# Side-chain preferences of an antibody against an HMA domain-containing protein

The starting design was an antibody Fv, a paired heavy and light variable domain, set against helices and adjoining loops of an HMA domain-containing protein. All structures and binding outcomes described here were computed rather than measured.

Target: MTSHRYEFRIAGHLAPSTREAFEGMTVRDAPPETVVRGTVVDDAHLHGVLALIQDLGLQVVAVQRVED

Starting design: VH: QVQLVQSGAEVKKPGSSVKVSCKASGYTFTDSWINWVRQAPGQGLEWMGRIDPKYGRTDYNGKFKGRVTITADKSTSTAYMELSSLRSEDTAVYYCARRDVYDIADYYWGQGTLVTVSS VL: DIVMTQTPLSLPVTPGEPASISCRSSKSLQYFFGSNFLYWYLQKPGQSPQLLIYQASKRASGVPDRFSGSGSGTDFTLKISRVEAEDVGVYYCAQSLQGSQTFGGGTKVEIK

Structure prediction before any mutation:
């Protein structure tokens, strides 16, 4: 897998402490969701981000590859 | 304010069961996992398992295989831990602890419940 | 299962002096590029545990800045720059990777 930008839509509002868990990514509010966006360098990285979201107990609404 | 209030101390005989309650207030009950952790006298902390009250999913420490059951009642905002086939080595303080799903710095412990297992 | 090893088991200190506690995990606790799922708790005498540090280095609300956490991967350290009498108790590191939680054996900090 080559490097691509991804957007992860997460149900609910993440507090600042939890946003910090997504190092190297941008985190913005999109009520009733939180959007995490950044560069994913390979499949292992993609699975790592999803594992983090699961381990935090958060619900993924959508995962999308995006341009740039 | 967030509170986790546990049921009172219990004295049990070997072979019996105990069910400890953990009543939560001050937050949306389904927005947190409830962990159960015990501490034998003079010993460290030992994780027993957890429940996600929103979906009812449980995960257990395999050391307790088949002896621990964790449940939650959304209508009363109360989590329960039941430990069966009690032995003297199960004498411990049992804690519930919540971790907020949306704020990982928001982590609270109950006051603890002493369970004593003796003949 | 992830094994957490704490050293030392006992740490007598003089008030005003620094203290340092080590925690090692049998498996990397690092998520994406430095996110480390390592927690530090303090259990003061007669009390329930309380969260000090989350994600290896971040102080929980109300925790004084004399407490600092560092490390990544498998090796982590909690430091107290100047120990105060209220800091006595047992310190535990913990991980919650893969839907489970494992505690270190604890480090008893006491005034000598």
């Amino acid at each position: 897998m080559t490097s691509h930008r991804y957007e992860f839509r997460i149900a609910g509002h993440l507090a600042p402490s939890t946003r910090e868990a997504f190092e190297g990514m941008t985190v913005r509010d999109a009520p009733p969701e939180t959007v995490v966006r950044g560069t994913v360098v390979d499949d292992a990285h993609l699975h790592g981000v999803l594992a983090l979201i699961q381990d935090l107990g958060l619900q993924v609404v959508a995962v999308q590859r995006v341009e740039d | 304010q967030v509170q986790l209030v546990q049921s009172g101390a219990e004295v049990k005989k070997p072979g019996s069961s105990v069910k400890v309650s953990c009543k939560a207030s001050g937050y949306t009950f389904t927005d947190s996992w409830i962990n159960w952790v015990r501490q034998a006298p003079g010993q460290g902390l030992e994780w027993m398992g957890r429940i996600d009250p929103k979906y009812g999913r449980t995960d257990y420490n395999g050391k307790f295989k088949g002896r621990v059951t964790i449940t939650a009642d959304k209508s009363t905002s109360t989590a329960y831990m039941e430990l069966s086939s009690l032995r003297s080595e199960d004498t411990a303080v049992y804690y519930c602890a919540r971790r907020d799903v949306y704020d990982i710095a928001d982590y609270y412990w109950g006051q603890g419940t002493l369970v004593t297992v003796s003949s | 299962d992830i094994v957490m090893t704490q050293t030392p088991l006992s740490l007598p200190v003089t008030p005003g002096e620094p203290a340092s506690i080590s925690c090692r995990s049998s498996k990397s606790l690092q998520y994406f590029f430095g996110s480390n799922f390592l927690y530090w708790y303090l259990q003061k005498p007669g009390q329930s545990p309380q969260l000090l540090i989350y994600q290896a280095s971040k102080r929980a609300s109300g925790v004084p800045d004399r407490f600092s956490g560092s490390g990544s991967g498998t090796d982590f350290t909690l430091k107290i720059s100047r120990v105060e009498a209220e800091d006595v108790g047992v310190y535990y590191c913990a991980q919650s990777l893969q839907g489970s939680q494992t505690f270190g054996g604890g480090t008893k900090v006491e005034i000598k």

Residues are numbered sequentially along each chain, not by an antibody convention. Binder residues are labelled heavy or light, and all others belong to the target.

The third heavy-chain loop, CDR-H3, lay along the target between Gly12 and Thr18 and also reached Leu56 to Leu58. The first light-chain loop, CDR-L1, faced helical residues Ala21, His45, Leu52, Asp55 and Leu56. Each trial edited the best design so far, called the baseline.

## CDR-H3 and the surrounding aromatic residues

In the first trial, our model estimated that tryptophan in place of heavy Tyr102 greatly diminished binding. The tyrosine had rested against Gly12, His13 and Leu58, while its backbone hydrogen-bonded to Ala15 and Thr18. The variant could not be placed reliably, so it can only be inferred that the larger indole ring fitted this site poorly.

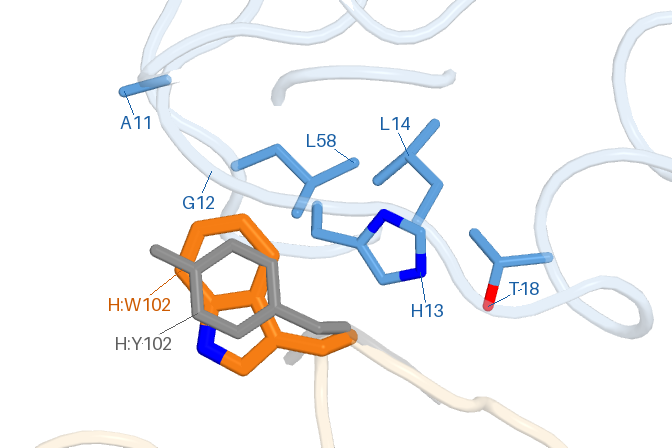
Tryptophan in place of heavy Tyr102 near target Gly12, His13 and Leu58, with the old side chain gray, the new one orange and target residues blue. In every panel, a dashed line is a polar contact in that particular model; only those that persist from model to model count as bonds in the text.

The second trial combined asparagine in place of heavy Trp33, valine in place of light Ser35 and tryptophan in place of light Phe37, and the complex was predicted to weaken. Heavy Trp33 had covered Asp55, Leu56 and Gly57, where the smaller asparagine found no lasting contact. Light Val35 gave up the serine's hydrogen bond to the Ala21 backbone, while light Trp37 kept Leu52 and Leu56 and added Ala21. Losing the heavy-chain ring was a plausible cause, but the edits were not separated.

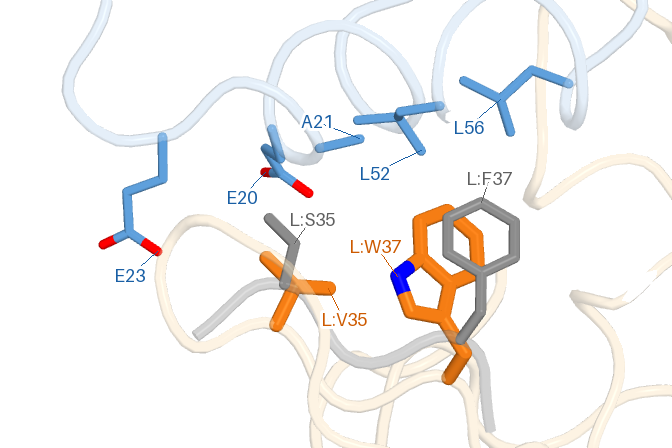
Tryptophan in place of light Phe37 and valine in place of light Ser35, beside target Ala21, Leu52 and Leu56.

With leucine in place of heavy Ile104, the third trial's binder was expected to hold the target more loosely. The isoleucine had sat against Ser17 and Thr18, with a backbone hydrogen bond to the latter. No dependable arrangement emerged for leucine. Since the two are isomers, shape probably mattered here beyond hydrophobicity.

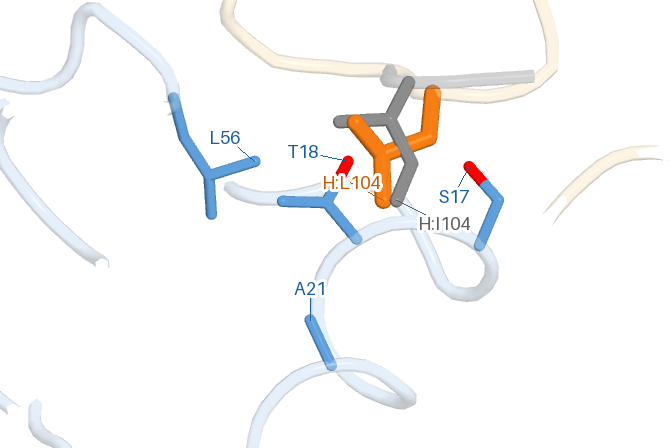
Leucine in place of heavy Ile104, near target Ser17, Thr18 and Leu56.

The fourth trial introduced tryptophan in place of heavy Arg99, valine in place of light Phe33 and aspartate in place of light Tyr54. The modelled association was far weaker than in the baseline. Heavy Arg99 had hydrogen-bonded to the Leu56 backbone, light Phe33 had touched His45, and light Tyr54, a framework residue, had leaned on Ser17. The variant's position was too uncertain to show which change was responsible.

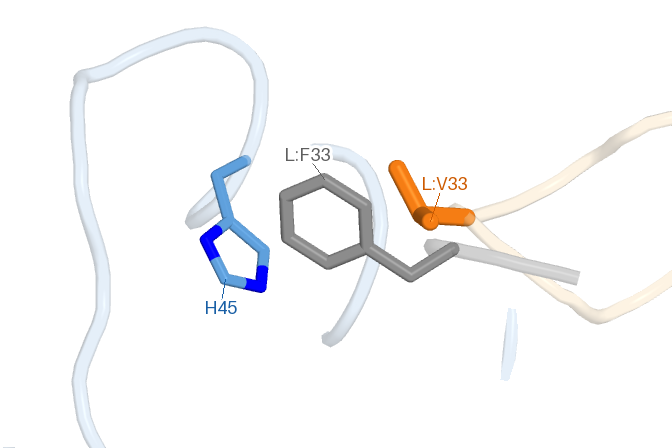
Valine in place of light Phe33 near target His45, with the variant laid onto the earlier design's pose.

## CDR-L1 and the middle of CDR-H3

With asparagine in place of light Phe33 in the fifth trial, predicted engagement of the target intensified. The ring's contact with His45 gave way to hydrogen bonds with the backbone of Ala21 and Glu23, where a target helix runs into a loop. An amide suits such exposed backbone groups, and this probably outweighed losses elsewhere, including the bond from light Ser35 to Ala21. This variant became the baseline.

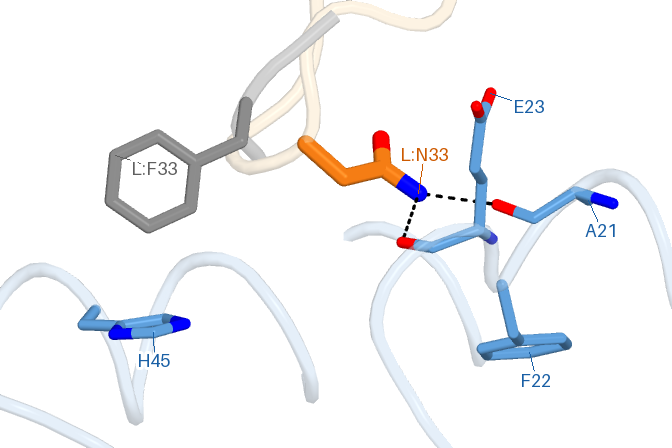
Asparagine in place of light Phe33, among target Ala21, Glu23 and His45.

In the sixth trial, the model estimated that isoleucine in place of heavy Tyr102 sharply reduced binding. Isoleucine touched His13 and Leu14 and kept the Thr18 bond, but lost Gly12, Leu58 and the backbone pairing with Ala15. Heavy Ile104 also lost its hold on Ser17 and Thr18, suggesting that the loop had become poorly seated despite new light-chain hydrogen bonds.

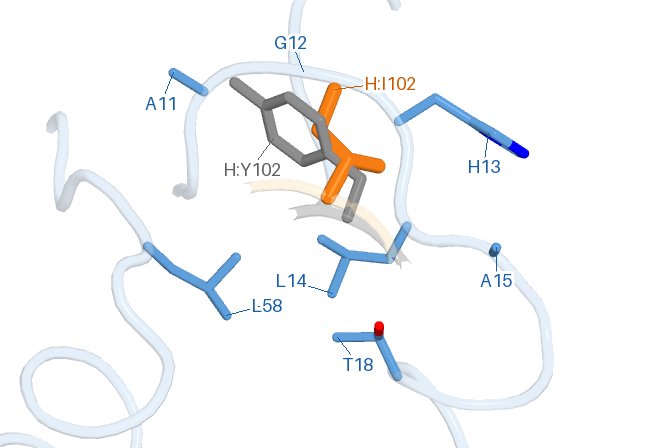
Isoleucine in place of heavy Tyr102, near target His13, Leu14 and Ala15.

The seventh trial brought asparagine in place of heavy Tyr102, valine in place of light Ser35 and leucine in place of light Phe37. Together they strengthened the modelled complex. Heavy Asn102 exchanged Leu58 for Leu14 while preserving the backbone bonds to Ala15 and Thr18. Light Val35 settled against Ala21, which the serine had only grazed, and light Leu37 left Ala21 to lie along Leu52, Asp55 and Leu56. These smaller side chains at heavy 102 and light 37 may have allowed a closer fit, though no edit could be credited alone. All three were carried forward.

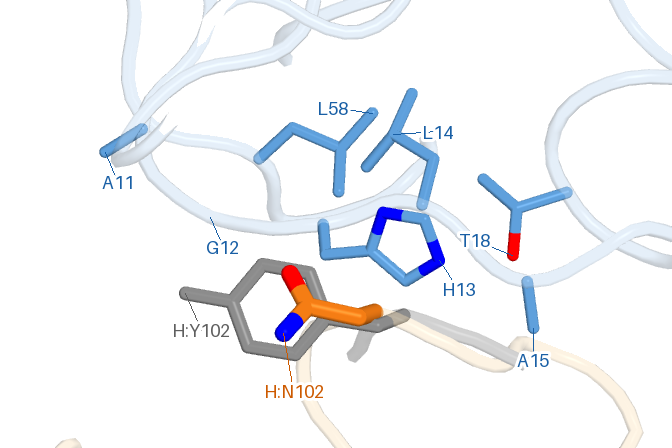
Asparagine in place of heavy Tyr102, beside target Gly12, His13, Leu14 and Ala15.

The eighth trial placed serine in place of heavy Val101, serine in place of heavy Asp103 and threonine in place of heavy Ile104, and the binder was predicted to bind much more loosely. The valine had been marginal, but the aspartate had hydrogen-bonded to Ser17 and the isoleucine had bridged Ser17, Thr18 and Leu56. None of the replacements held a consistent contact. The binder shifted, breaking the bonds from heavy Arg99 to Leu56 and heavy Asn102 to Thr18. Small hydroxyl side chains apparently could not support the loop together.

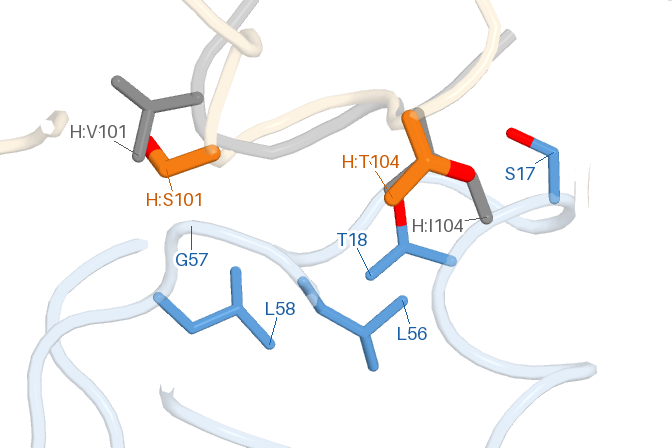
Threonine in place of heavy Ile104 and serine in place of heavy Val101, near target Ser17, Thr18 and Leu56 to Leu58.

## The light-chain loops facing the target helices

For the ninth trial, with valine in place of light Tyr31, the computed association was much weaker than in the baseline. The tyrosine had lain across Ala51, Leu52 and Asp55 and hydrogen-bonded to Asp55. Valine offers neither that reach nor a hydroxyl, a likely explanation, although the variant's placement was unresolved.

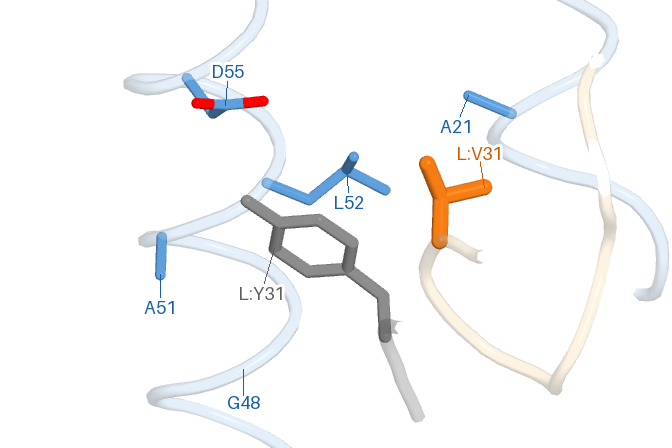
Valine in place of light Tyr31, facing target Ala51, Leu52 and Asp55.

The tenth trial joined serine in place of heavy Ala105, glycine in place of light Phe32 and phenylalanine in place of light Asn33. Predicted engagement waned steeply. Heavy Ser105 gained a hydrogen bond to Ser17, but glycine vacated the largely hydrophobic patch that light Phe32 had covered, comprising Met25, His45, Gly48, Val49 and Leu52. Light Phe33 returned to His45 without the asparagine's backbone bonds. Either light-chain loss could have outweighed the gain.

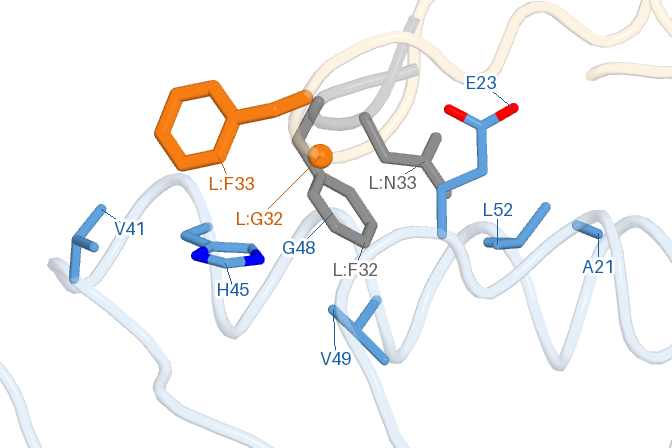
Phenylalanine in place of light Asn33 and glycine in place of light Phe32, near target Glu23, His45, Val49 and Leu52.

The eleventh trial comprised isoleucine in place of heavy Tyr107, threonine in place of light Ser96 and serine in place of light Leu97, which the model estimated to boost binding. Heavy position 107 made no persistent target contact before or after. In CDR-L3, light position 96 still only skimmed Asp55, and light Ser97 touched it less than the leucine had. The contacts did not explain the gain. This variant became the baseline.

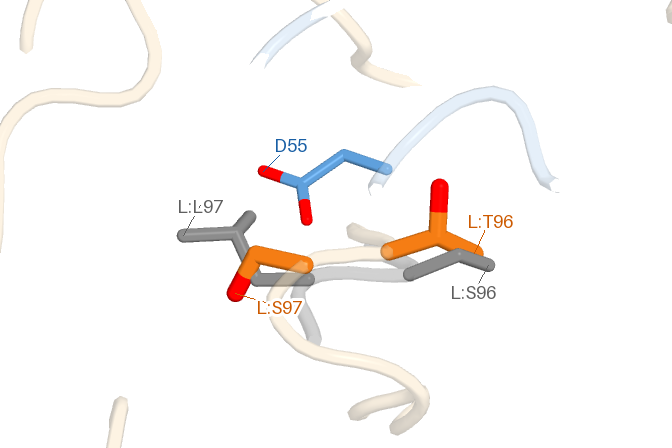
Serine in place of light Leu97 and threonine in place of light Ser96, near target Asp55.

## Heavy position 102 and the CDR-L1 surface

The twelfth trial used tyrosine in place of heavy Asn102, phenylalanine in place of light Asn33 and threonine in place of light Val35. Owing to this combination, the complex was predicted to weaken greatly. Heavy Tyr102 kept the backbone bonds and regained Leu58, and light Thr35 hydrogen-bonded to the Ala21 backbone. However, light Phe33 could only rest against Glu23 and His45 without the amide's hydrogen bonds, and heavy Trp33 lost its bond to Gly57.

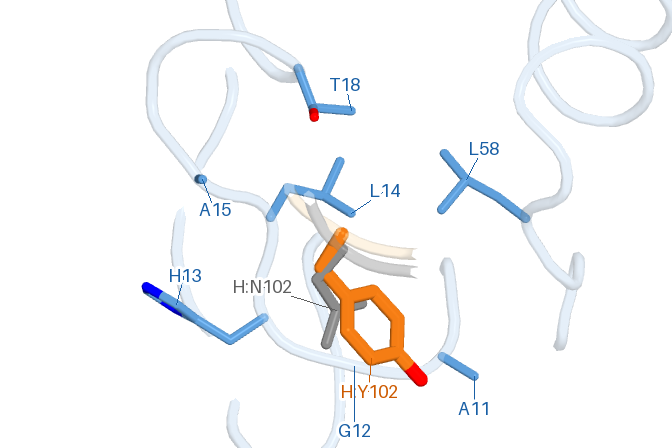
Tyrosine in place of heavy Asn102, near target Gly12, His13, Leu14 and Leu58.

The thirteenth trial tested phenylalanine in place of light Asn33 alone, and the binder was expected to hold the target far more loosely. The bonds to Ala21 and Glu23 disappeared, and the ring merely brushed Glu23 and His45. Neighbouring light Phe32 also lost Met25, Val49 and Leu52, suggesting that the asparagine helped seat it. This edit might therefore account for much of the decline in the tenth and twelfth trials.

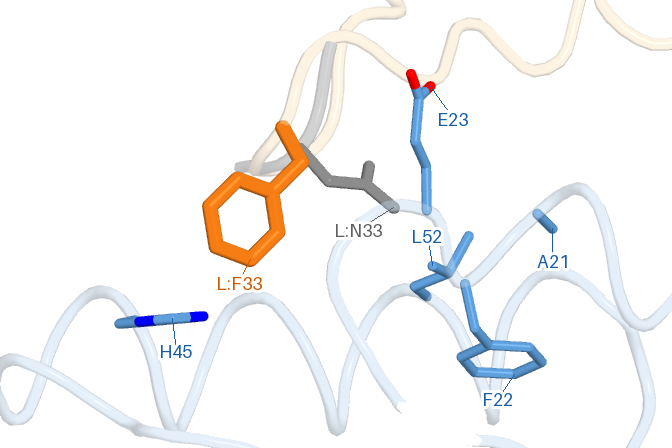
Phenylalanine in place of light Asn33, among target Ala21, Glu23 and His45.

The fourteenth trial repeated valine in place of light Tyr31 on the newer baseline, and the modelled association was weaker. Valine retained only Leu52, forfeiting Ala51 and the Asp55 hydrogen bond, while light Phe32 lost Met25. This supported the inference that the site needed a longer, polar-tipped side chain.

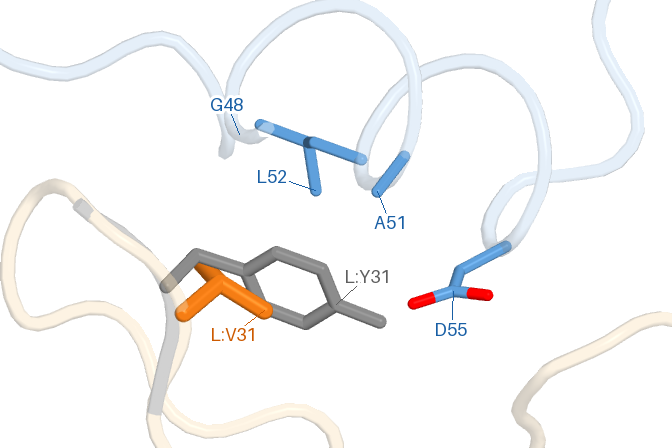
Valine in place of light Tyr31, beside target Ala51, Leu52 and Asp55.

With threonine in place of heavy Asn102, phenylalanine in place of light Tyr31 and histidine in place of light Leu37 in the fifteenth trial, predicted engagement fell markedly. Heavy Thr102 kept the existing contacts and added a hydrogen bond to the His13 backbone. Light Phe31 kept the ring contacts but could not hydrogen-bond to Asp55. Light His37 lost Asp55 and set a polar ring against Leu52 and Leu56. The light-chain changes were the likelier causes, although neither was isolated.

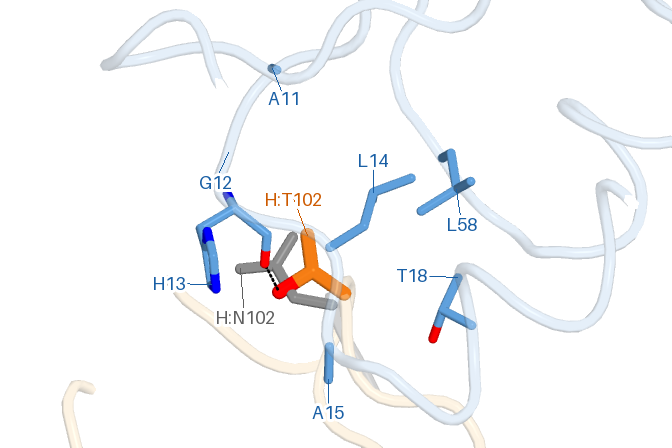
Threonine in place of heavy Asn102, near target Gly12, His13, Leu14 and Ala15.

## The interface as a whole

The best design was that of the eleventh trial. It carried heavy Asn102 and Ile107 with light Asn33, Val35, Leu37, Thr96 and Ser97. Its interface was modelled with confidence, and its predicted binding far exceeded that of the starting design.

Final design: VH: QVQLVQSGAEVKKPGSSVKVSCKASGYTFTDSWINWVRQAPGQGLEWMGRIDPKYGRTDYNGKFKGRVTITADKSTSTAYMELSSLRSEDTAVYYCARRDVNDIADIYWGQGTLVTVSS VL: DIVMTQTPLSLPVTPGEPASISCRSSKSLQYFNGVNLLYWYLQKPGQSPQLLIYQASKRASGVPDRFSGSGSGTDFTLKISRVEAEDVGVYYCAQTSQGSQTFGGGTKVEIK

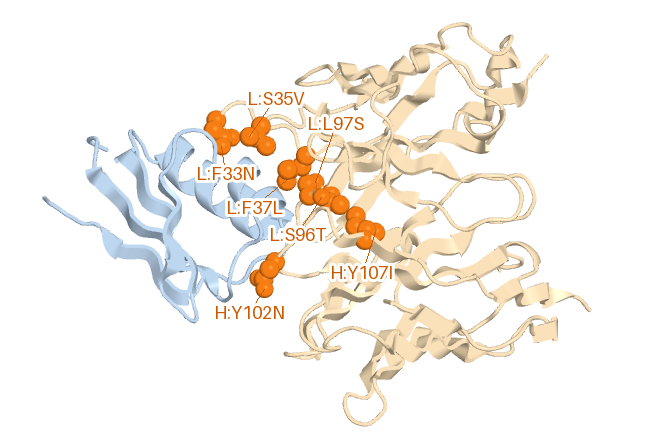
The final complex, with the target pale blue, the binder pale orange and side chains differing from the start shown as orange spheres.

On the heavy chain, the predictions favored a CDR-H3 whose backbone bonded to Ala15 and Thr18. Asparagine served at position 102, as tyrosine had earlier, alongside Asp103 bonding to Ser17 and Ile104 spanning Thr18 and Leu56. Heavy Trp33 and Arg99 held the backbone at Gly57 and Leu56, although neither was edited alone. Tryptophan or isoleucine at 102, leucine at 104 and several small hydroxyl residues together in this loop were disfavored.

On the light chain, the clearest predicted preferences were asparagine at 33, for the backbone of Ala21 and Glu23, and tyrosine at 31, for Ala51, Leu52 and Asp55. Evidence from combined edits also favored phenylalanine at 32 over the hydrophobic patch, and aliphatic residues at 35 and 37 against Ala21, Leu52 and Leu56. The substitutions to avoid were above all phenylalanine at 33 and valine at 31, each of which removed hydrogen bonds to the target.